# Mutating a minibinder against a Streptomyces carrier domain-containing protein

The target, a carrier domain-containing protein from Streptomyces: MTDRAETATVTAEGAADGTAPGPDPVEEAARAWWIRVASPDGAPPAPDADFFAVGCTSLQAVMVTGGISEDLDEEVPVRLLLQNSRYGAFVTALRAFLATPDDEATDPGRPAW

The starting binder, 63 residues long: GVSIEEVFEMIVKVAKENDDEEEIIEKVKEIIKKYGYDEDKDELIKFAKEAIEYYKLRRKAAA

In silico complex, binder last:
Amino acid sequence: MTDRAETATVTAEGAADGTAPGPDPVEEAARAWWIRVASPDGAPPAPDADFFAVGCTSLQAVMVTGGISEDLDEEVPVRLLLQNSRYGAFVTALRAFLATPDDEATDPGRPAW
Amino acid sequence: GVSIEEVFEMIVKVAKENDDEEEIIEKVKEIIKKYGYDEDKDELIKFAKEAIEYYKLRRKAAA
Repeated sequence: MTDRAETATVTAEGAADGTAPGPDPVEEAARAWWIRVASPDGAPPAPDADFFAVGCTSLQAVMVTGGISEDLDEEVPVRLLLQNSRYGAFVTALRAFLATPDDEATDPGRPAW
Repeated sequence: GVSIEEVFEMIVKVAKENDDEEEIIEKVKEIIKKYGYDEDKDELIKFAKEAIEYYKLRRKAAA
């Protein structure tokens, strides 16, 4: 039962028709930092792998989003990982967030971006 | 209302924007009171201290 989250989707790079023309730098950064923080054996995350189910803490979520933020030179709020703790959901939320310009998201009178 | 995840994010932002631990902790306590998370105070203060240490290390590594 537990192996479906760790192995079933590791091969979902779309080697056939879904092969992307080049690497997705957003997902590459997310995968690298997720593995570095949450995967002590280096196994790549399945899309339904839950960051907190593997034993990670909220500080480790800060490490992941902080590292992605540095790699992409974008501010990545830890809320994205906390609210979307499954890997695939997190990458989707991250892509959606990064599609929004920083200046539009930074109204000083609003706490939420 | 404001969710606990949003409170974690506010704490991270405070810890990133400030380098004075005492100031950060005071701001975090204000956030906890403002949004009614006093039942989670111990956890949120622990997280804030961990975030402070994390960003302190990142600033040292960048120097």

In the starting model, binder helix 1 lay against the target between Glu75 and Gln83, touching it through Glu5, Phe8, Glu9, Val12 and Lys16. On binder helix 3, Phe47, Glu50, Tyr54 and Tyr55 covered a largely nonpolar patch of target Ser58, Leu59, Val62 and Met63, while binder Arg58 paired with target Glu70.

All structures and outcomes here were computed, and binding was never measured.

## Step 1: p.Glu5Asp and p.Phe47Ala

With these mutations, predicted affinity fell sharply. Binder Glu5 had touched target Leu82 and Gln83, and binder Phe47 had covered target Ser58, Leu59 and Val62. The variant could not be placed reliably and was dropped. Losing the ring plausibly cost nonpolar packing, though the shorter acid may have contributed.

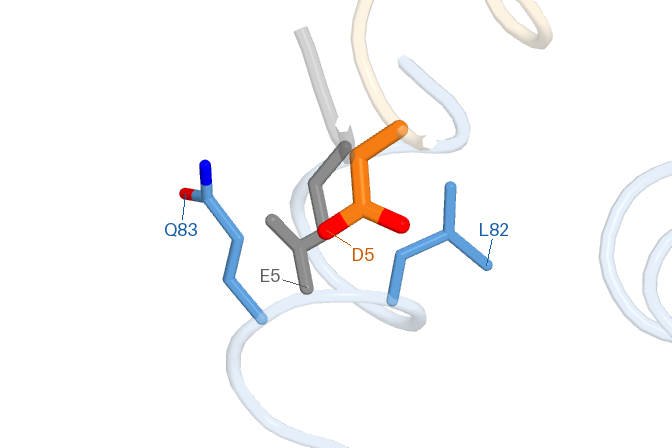
Binder p.Glu5Asp near target Leu82 and Gln83, with the old side chain gray, the new one orange and target residues blue. The close-ups each come from a single predicted structure, whose polar contacts are dashed; the text follows the consensus of the predictions, so the two can differ.

## Step 2: p.Glu9Asp and p.Lys34Arg

Against the starting design, this variant won by a wide margin on predicted affinity. Binder Asp9 kept glutamate's packing against target Pro77 and Arg79 and its salt bridge to Arg79, and added hydrogen bonds to the backbone of target Val78 and Arg79. The shorter side chain probably held its carboxylate where backbone amides could reach it. Binder position 34, on helix 2, made no lasting contact either way, but its effect was not isolated. Both mutations were carried forward.

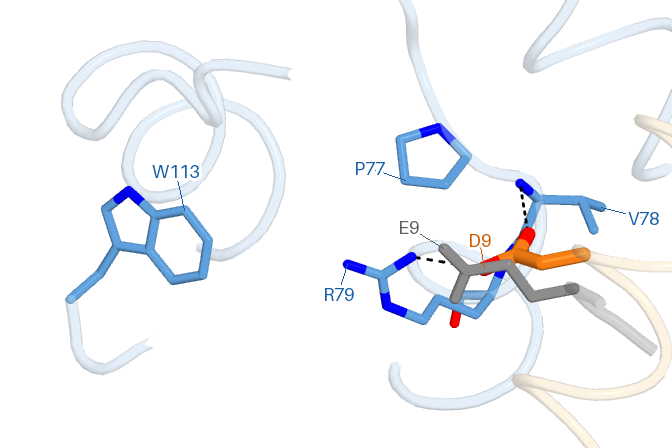
Binder p.Glu9Asp with target Pro77, Val78 and Arg79.

## Step 3: p.Glu5Asp and p.Lys13Asn

Scoring placed this pair below the best design so far, and it was discarded. Binder Asp5 still touched target Leu82 and Gln83 but missed Arg79, which binder Glu5 had by now reached. Binder Asn13 gave up lysine's salt bridge to target Glu75. Either lost reach or lost charge could explain the decline.

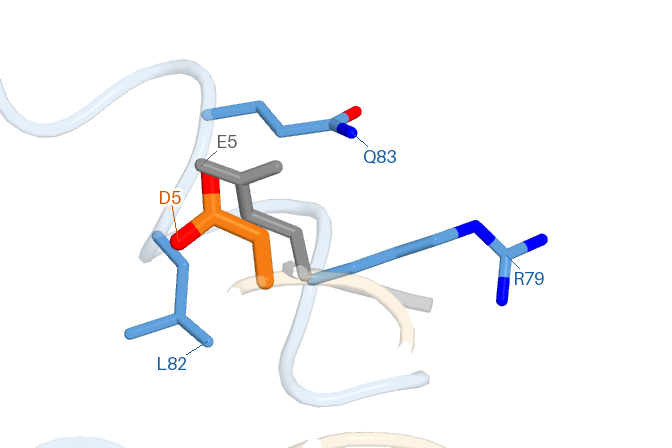
Binder p.Glu5Asp with target Arg79, Leu82 and Gln83.

## Step 4: p.Phe8Lys and p.Asp9Asn

Applied to the best design so far, these mutations strongly disfavored predicted binding and were not kept. No dependable binding geometry emerged. Binder Lys8 put a charge where a ring had met target Leu82, while binder Asn9 removed the charge that had paired with target Arg79.

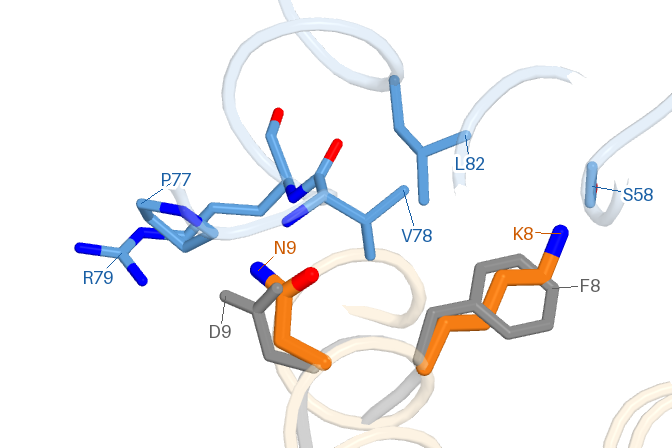
Binder p.Phe8Lys and p.Asp9Asn, laid onto the earlier pose, near target Arg79 and Leu82.

## Step 5: p.Asp9Thr, p.Glu50Lys and p.Arg58Ala

This form of the binder was predicted to grip far less tightly and was set aside. Its placement was uncertain, but it lacked the partners for salt bridges at both ends of the site: binder Asp9 for target Arg79, and binder Arg58 for target Glu70. Binder position 50 also reversed its charge beside target Leu59.

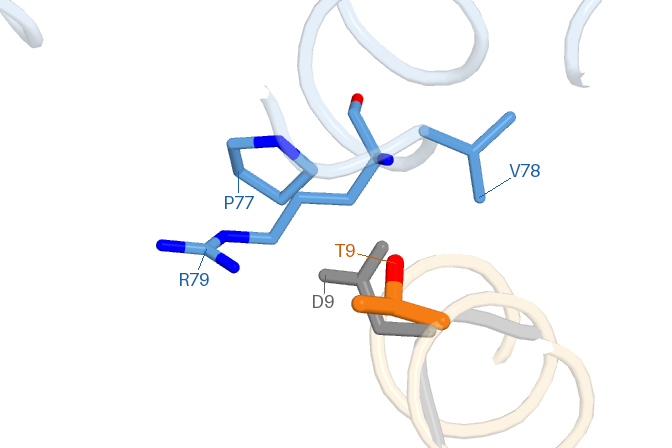
Binder p.Asp9Thr, laid onto the earlier pose, near target Pro77, Val78 and Arg79.

## Step 6: p.Phe8Arg and p.Asp9Val

This pair was expected to weaken the complex greatly and was rejected. The model found no convincing arrangement. Binder Val9 could offer neither aspartate's hydrogen bonds nor its charge, and binder Arg8 seemed a poor substitute for phenylalanine against nonpolar target Leu82.

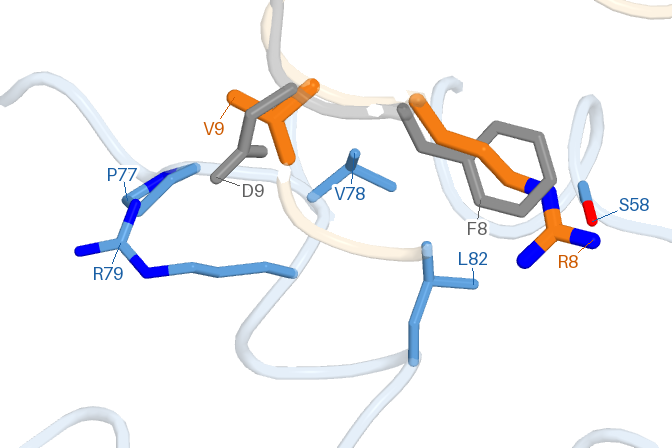
Binder p.Phe8Arg and p.Asp9Val, laid onto the earlier pose, near target Arg79 and Leu82.

## Step 7: p.Tyr54Val and p.Arg58His

With these helix 3 mutations, computed affinity dropped steeply, and neither was kept. Binder Tyr54 had spanned target Leu59, Val62 and Met63, and binder Arg58 had paired with target Glu70. The variant did not dock reliably; valine was perhaps too small, or histidine too short and weakly charged.

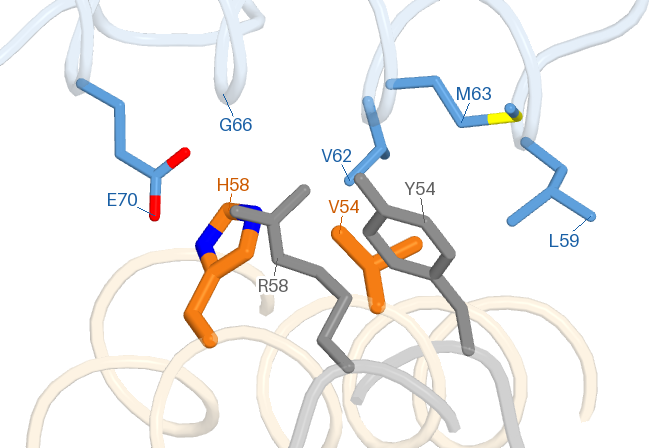
Binder p.Tyr54Val and p.Arg58His with target Leu59, Val62, Met63 and Glu70.

## Step 8: p.Glu5Tyr and p.Val12Trp

Against the best design so far, this variant lost heavily on predicted affinity and was dropped. Binder Glu5 had rested on target Arg79, Leu82 and Gln83, while binder Val12 had only grazed target Val62 and Val78. Tryptophan may have overfilled that gap, but there was no trustworthy structure to confirm it.

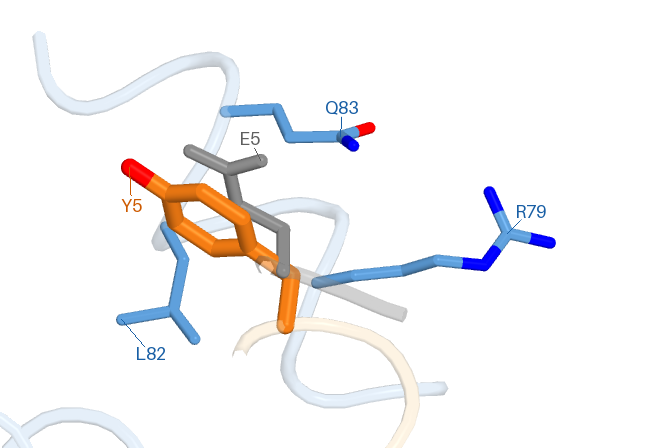
Binder p.Glu5Tyr with target Arg79, Leu82 and Gln83.

## Step 9: p.Glu5Lys, p.Asp9Tyr and p.Tyr55His

Scoring put this variant far below the best design so far, which stood. Its contacts could not be assigned. Both binder acids beside target Arg79 were gone, one replaced by a potentially repulsive lysine, and binder Tyr55, which had touched target Val62, became a smaller, more polar ring.

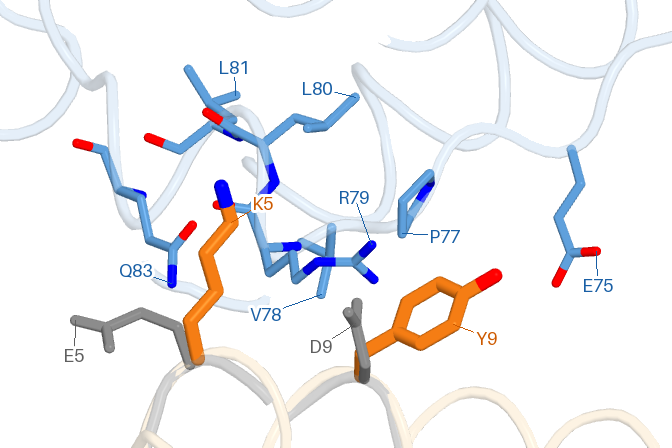
Binder p.Glu5Lys and p.Asp9Tyr, laid onto the earlier pose, near target Pro77, Arg79 and Gln83.

## Step 10: p.Glu5Tyr, p.Phe8His and p.Lys13Arg

Applied together, these mutations disfavored modelled binding and were not retained. Binder Tyr5 touched target Leu82 and Gln83 but lost Arg79, binder His8 still met target Leu82, and binder Arg13 lacked lysine's bridge to target Glu75. New contacts elsewhere, including a hydrogen bond from binder Glu50 to the backbone of target Leu59, did not compensate. Histidine may have suited the leucine less well than phenylalanine did.

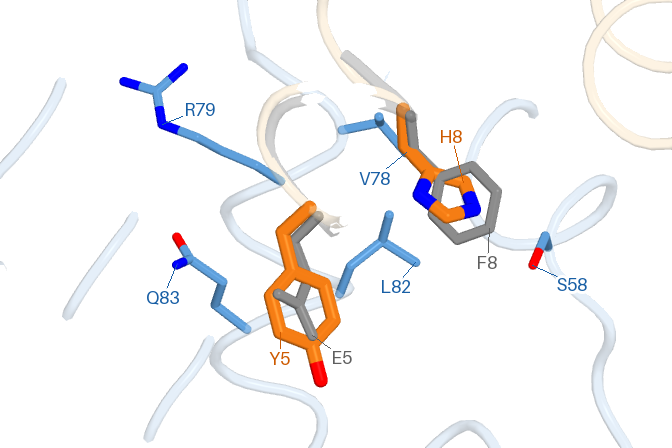
Binder p.Glu5Tyr and p.Phe8His with target Arg79, Leu82 and Gln83.

## Step 11: p.Val12Leu and p.Ala51Tyr

This form was predicted to hold the target much less tightly and was discarded. Binder Val12 had skimmed target Val62 and Val78, as binder Ala51 had target Leu59. Enlarging both left no credible placement, possibly because the added bulk held the surfaces apart.

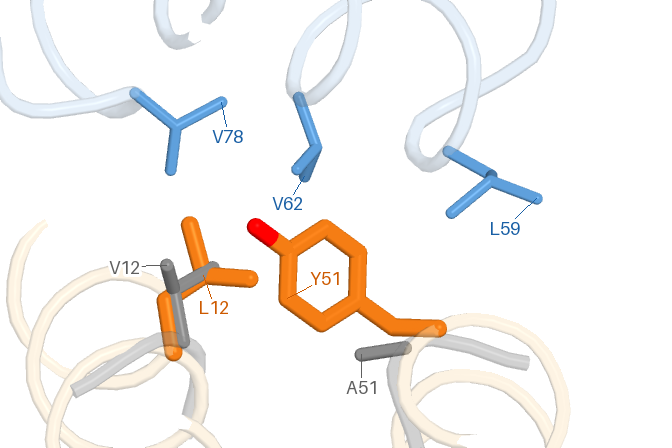
Binder p.Val12Leu and p.Ala51Tyr, laid onto the earlier pose, near target Leu59, Val62 and Val78.

## Step 12: p.Glu5Tyr, p.Lys27Arg and p.Glu30Asn

These mutations were expected to strengthen the complex, and all three were carried forward. Binder Tyr5 met target Arg79, Leu82 and Gln83 as glutamate had, perhaps with a broader surface. Binder positions 27 and 30, on helix 2, had no stable contact before or after, though indirect effects remained possible. Tyr5 had also appeared in steps 8 and 10, which suggested that its companions caused those losses.

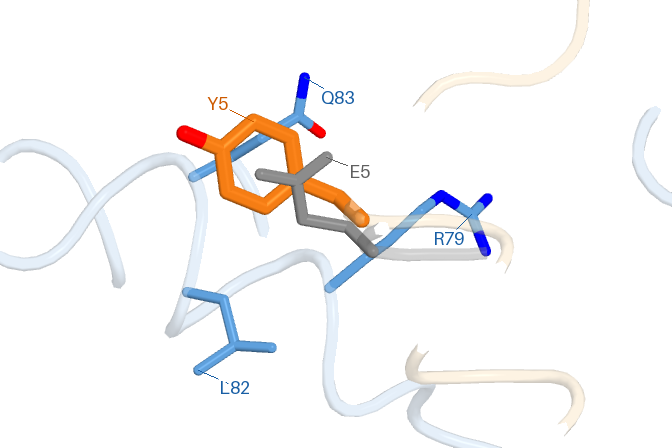
Binder p.Glu5Tyr beside target Arg79, Leu82 and Gln83.

## Step 13: p.Lys13Arg and p.Ala51Leu

With this pair, predicted affinity rose, and both mutations were kept. Binder Leu51 packed against target Val62, where alanine had only brushed target Leu59, although binder Tyr54 lost its own contact with that valine. Binder Lys13 no longer had a steady partner, and arginine there sat near target Arg110, a like charge. The leucine therefore seemed the likelier source of the gain, though it was not tested alone.

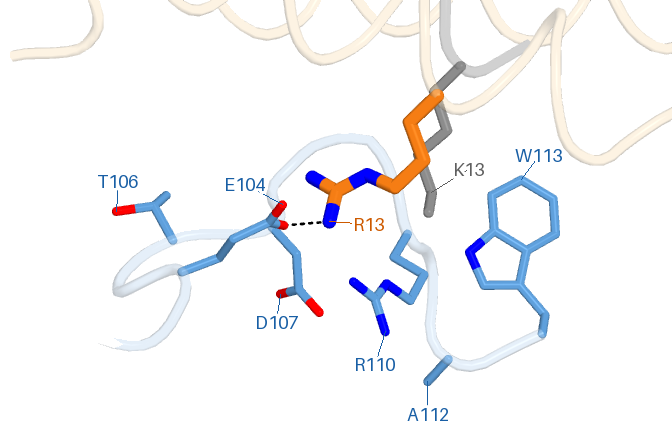
Binder p.Lys13Arg with target Asp107, Arg110 and Trp113.

## Step 14: p.Arg13His and p.Leu51Ile

Against the best design so far, this variant lost badly on computed affinity and was rejected. Binder His13 had no steady contact, ending the like-charge approach to target Arg110, and binder Ile51 touched target Leu59 as well as Val62. These contacts did not explain the loss. Isoleucine's branch near the backbone may have fitted the helix less well.

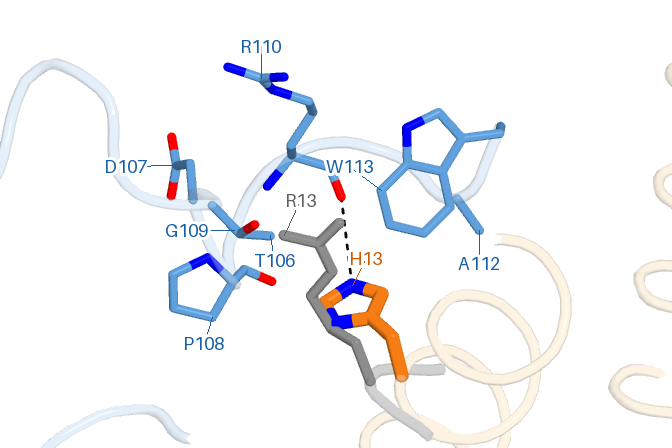
Binder p.Arg13His with target Asp107, Arg110 and Trp113.

## Step 15: p.Tyr35Leu and p.Tyr54Leu

Scoring left this pair far below the best design so far, and it was dropped. Binder Tyr54 had lain against target Leu59 and Met63, whereas leucine only grazed target Leu59 and Val62. As in step 7, the patch seemed to need a large ring. Binder position 35 stayed off the interface but might have affected folding.

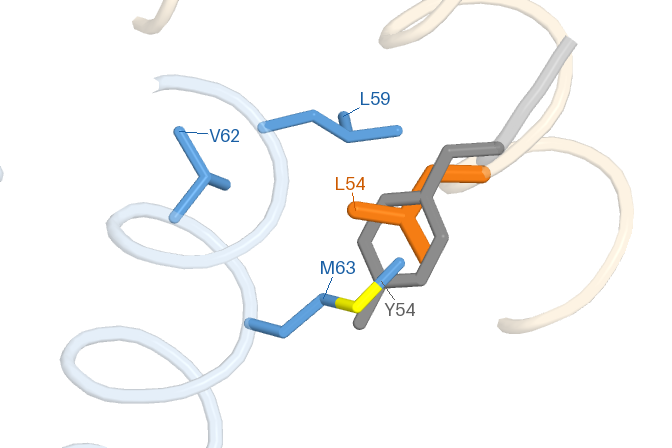
Binder p.Tyr54Leu with target Leu59, Val62 and Met63.

## Step 16: p.Val2Leu and p.Tyr35Met

Applied to the best design so far, these mutations disfavored predicted binding and were not kept. Neither binder position 2, in a loop, nor position 35, on helix 2, touched the target consistently before or after, so the contacts offered no explanation.

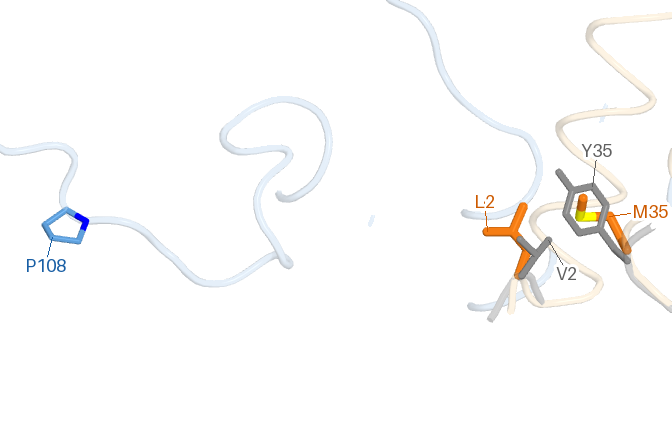
Binder p.Val2Leu and p.Tyr35Met with target Pro108.

## Step 17: p.Phe8Tyr and p.Lys16Arg

This form was predicted to grip about as tightly as the best design so far, which was retained. Binder Tyr8 met target Leu82 as phenylalanine had. Binder Arg16 restored a salt bridge to target Glu75 that lysine had lost since the start, without evident benefit.

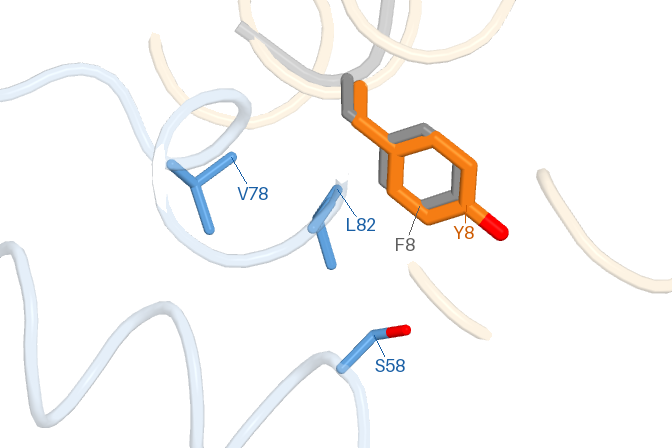
Binder p.Phe8Tyr with target Ser58, Val78 and Leu82.

## Step 18: p.Lys16Arg, p.Lys33Arg and p.Asp40Tyr

These mutations were expected to leave the complex essentially unchanged and were not adopted. Binder Arg16 again paired with target Glu75, while binder positions 33, on helix 2, and 40, in a loop, remained without steady partners. The bridge perhaps gained little because water competes for surface charges.

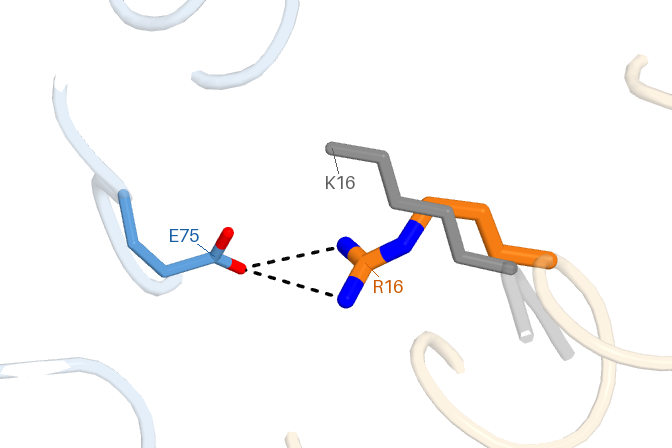
Binder p.Lys16Arg with target Glu75.

## Step 19: p.Glu50Val, p.Tyr55Lys and p.Arg58Lys

With these mutations, predicted affinity fell a long way, and the variant, which had no reliable placement, was discarded. Binder Glu50 and Tyr55 had lightly touched target Leu59 and Val62, respectively. Binder Lys55 brought charge toward that nonpolar patch, and binder Lys58 may have paired with target Glu70 less well than arginine did.

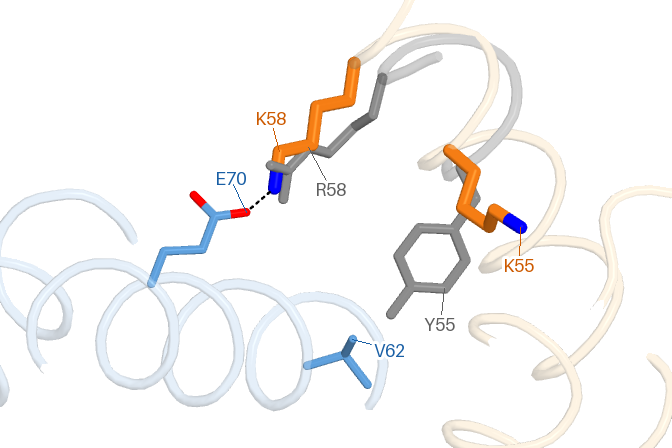
Binder p.Tyr55Lys and p.Arg58Lys with target Val62 and Glu70.

## The final design

The best design overall came from step 13: GVSIYEVFDMIVRVAKENDDEEEIIERVKNIIKRYGYDEDKDELIKFAKELIEYYKLRRKAAA

It carried p.Glu5Tyr, p.Glu9Asp, p.Lys13Arg, p.Lys27Arg, p.Glu30Asn, p.Lys34Arg and p.Ala51Leu. Its interface was modelled with confidence, and its predicted binding was far better than that of the start.

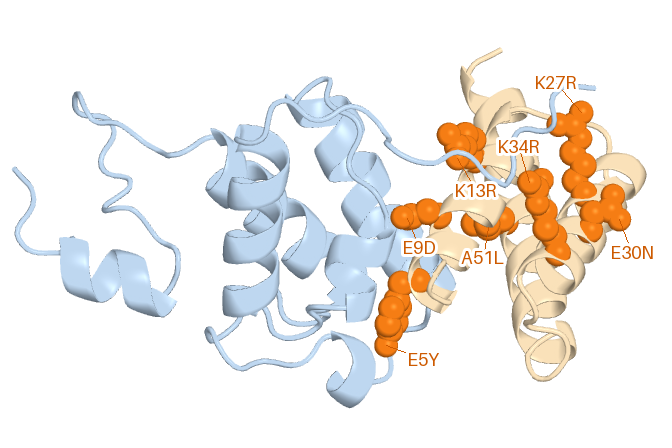
The final complex, with the target pale blue, the binder pale orange and side chains that differ from the start as orange spheres.

## What this target wants from a binder

On binder helix 1, the predictions favored aspartate at position 9, pairing with target Arg79 and hydrogen bonding to the backbone of target Val78 and Arg79. Beside it, they favored binder Tyr5 across target Arg79, Leu82 and Gln83, and binder Phe8 against target Leu82, where tyrosine also seemed tolerated.

On binder helix 3, they favored Phe47, Leu51 and Tyr54 as large, mostly nonpolar cover for target Ser58, Leu59, Val62 and Met63, with binder Arg58 reaching target Glu70. An added salt bridge to target Glu75 brought no evident gain.

The predictions went against variants that replaced binder Asp9 or Arg58, charged position 8, shrank the rings at 47 or 54, enlarged Val12, or replaced Tyr35 or Tyr55. Every step combined mutations, so each of these preferences remains an inference.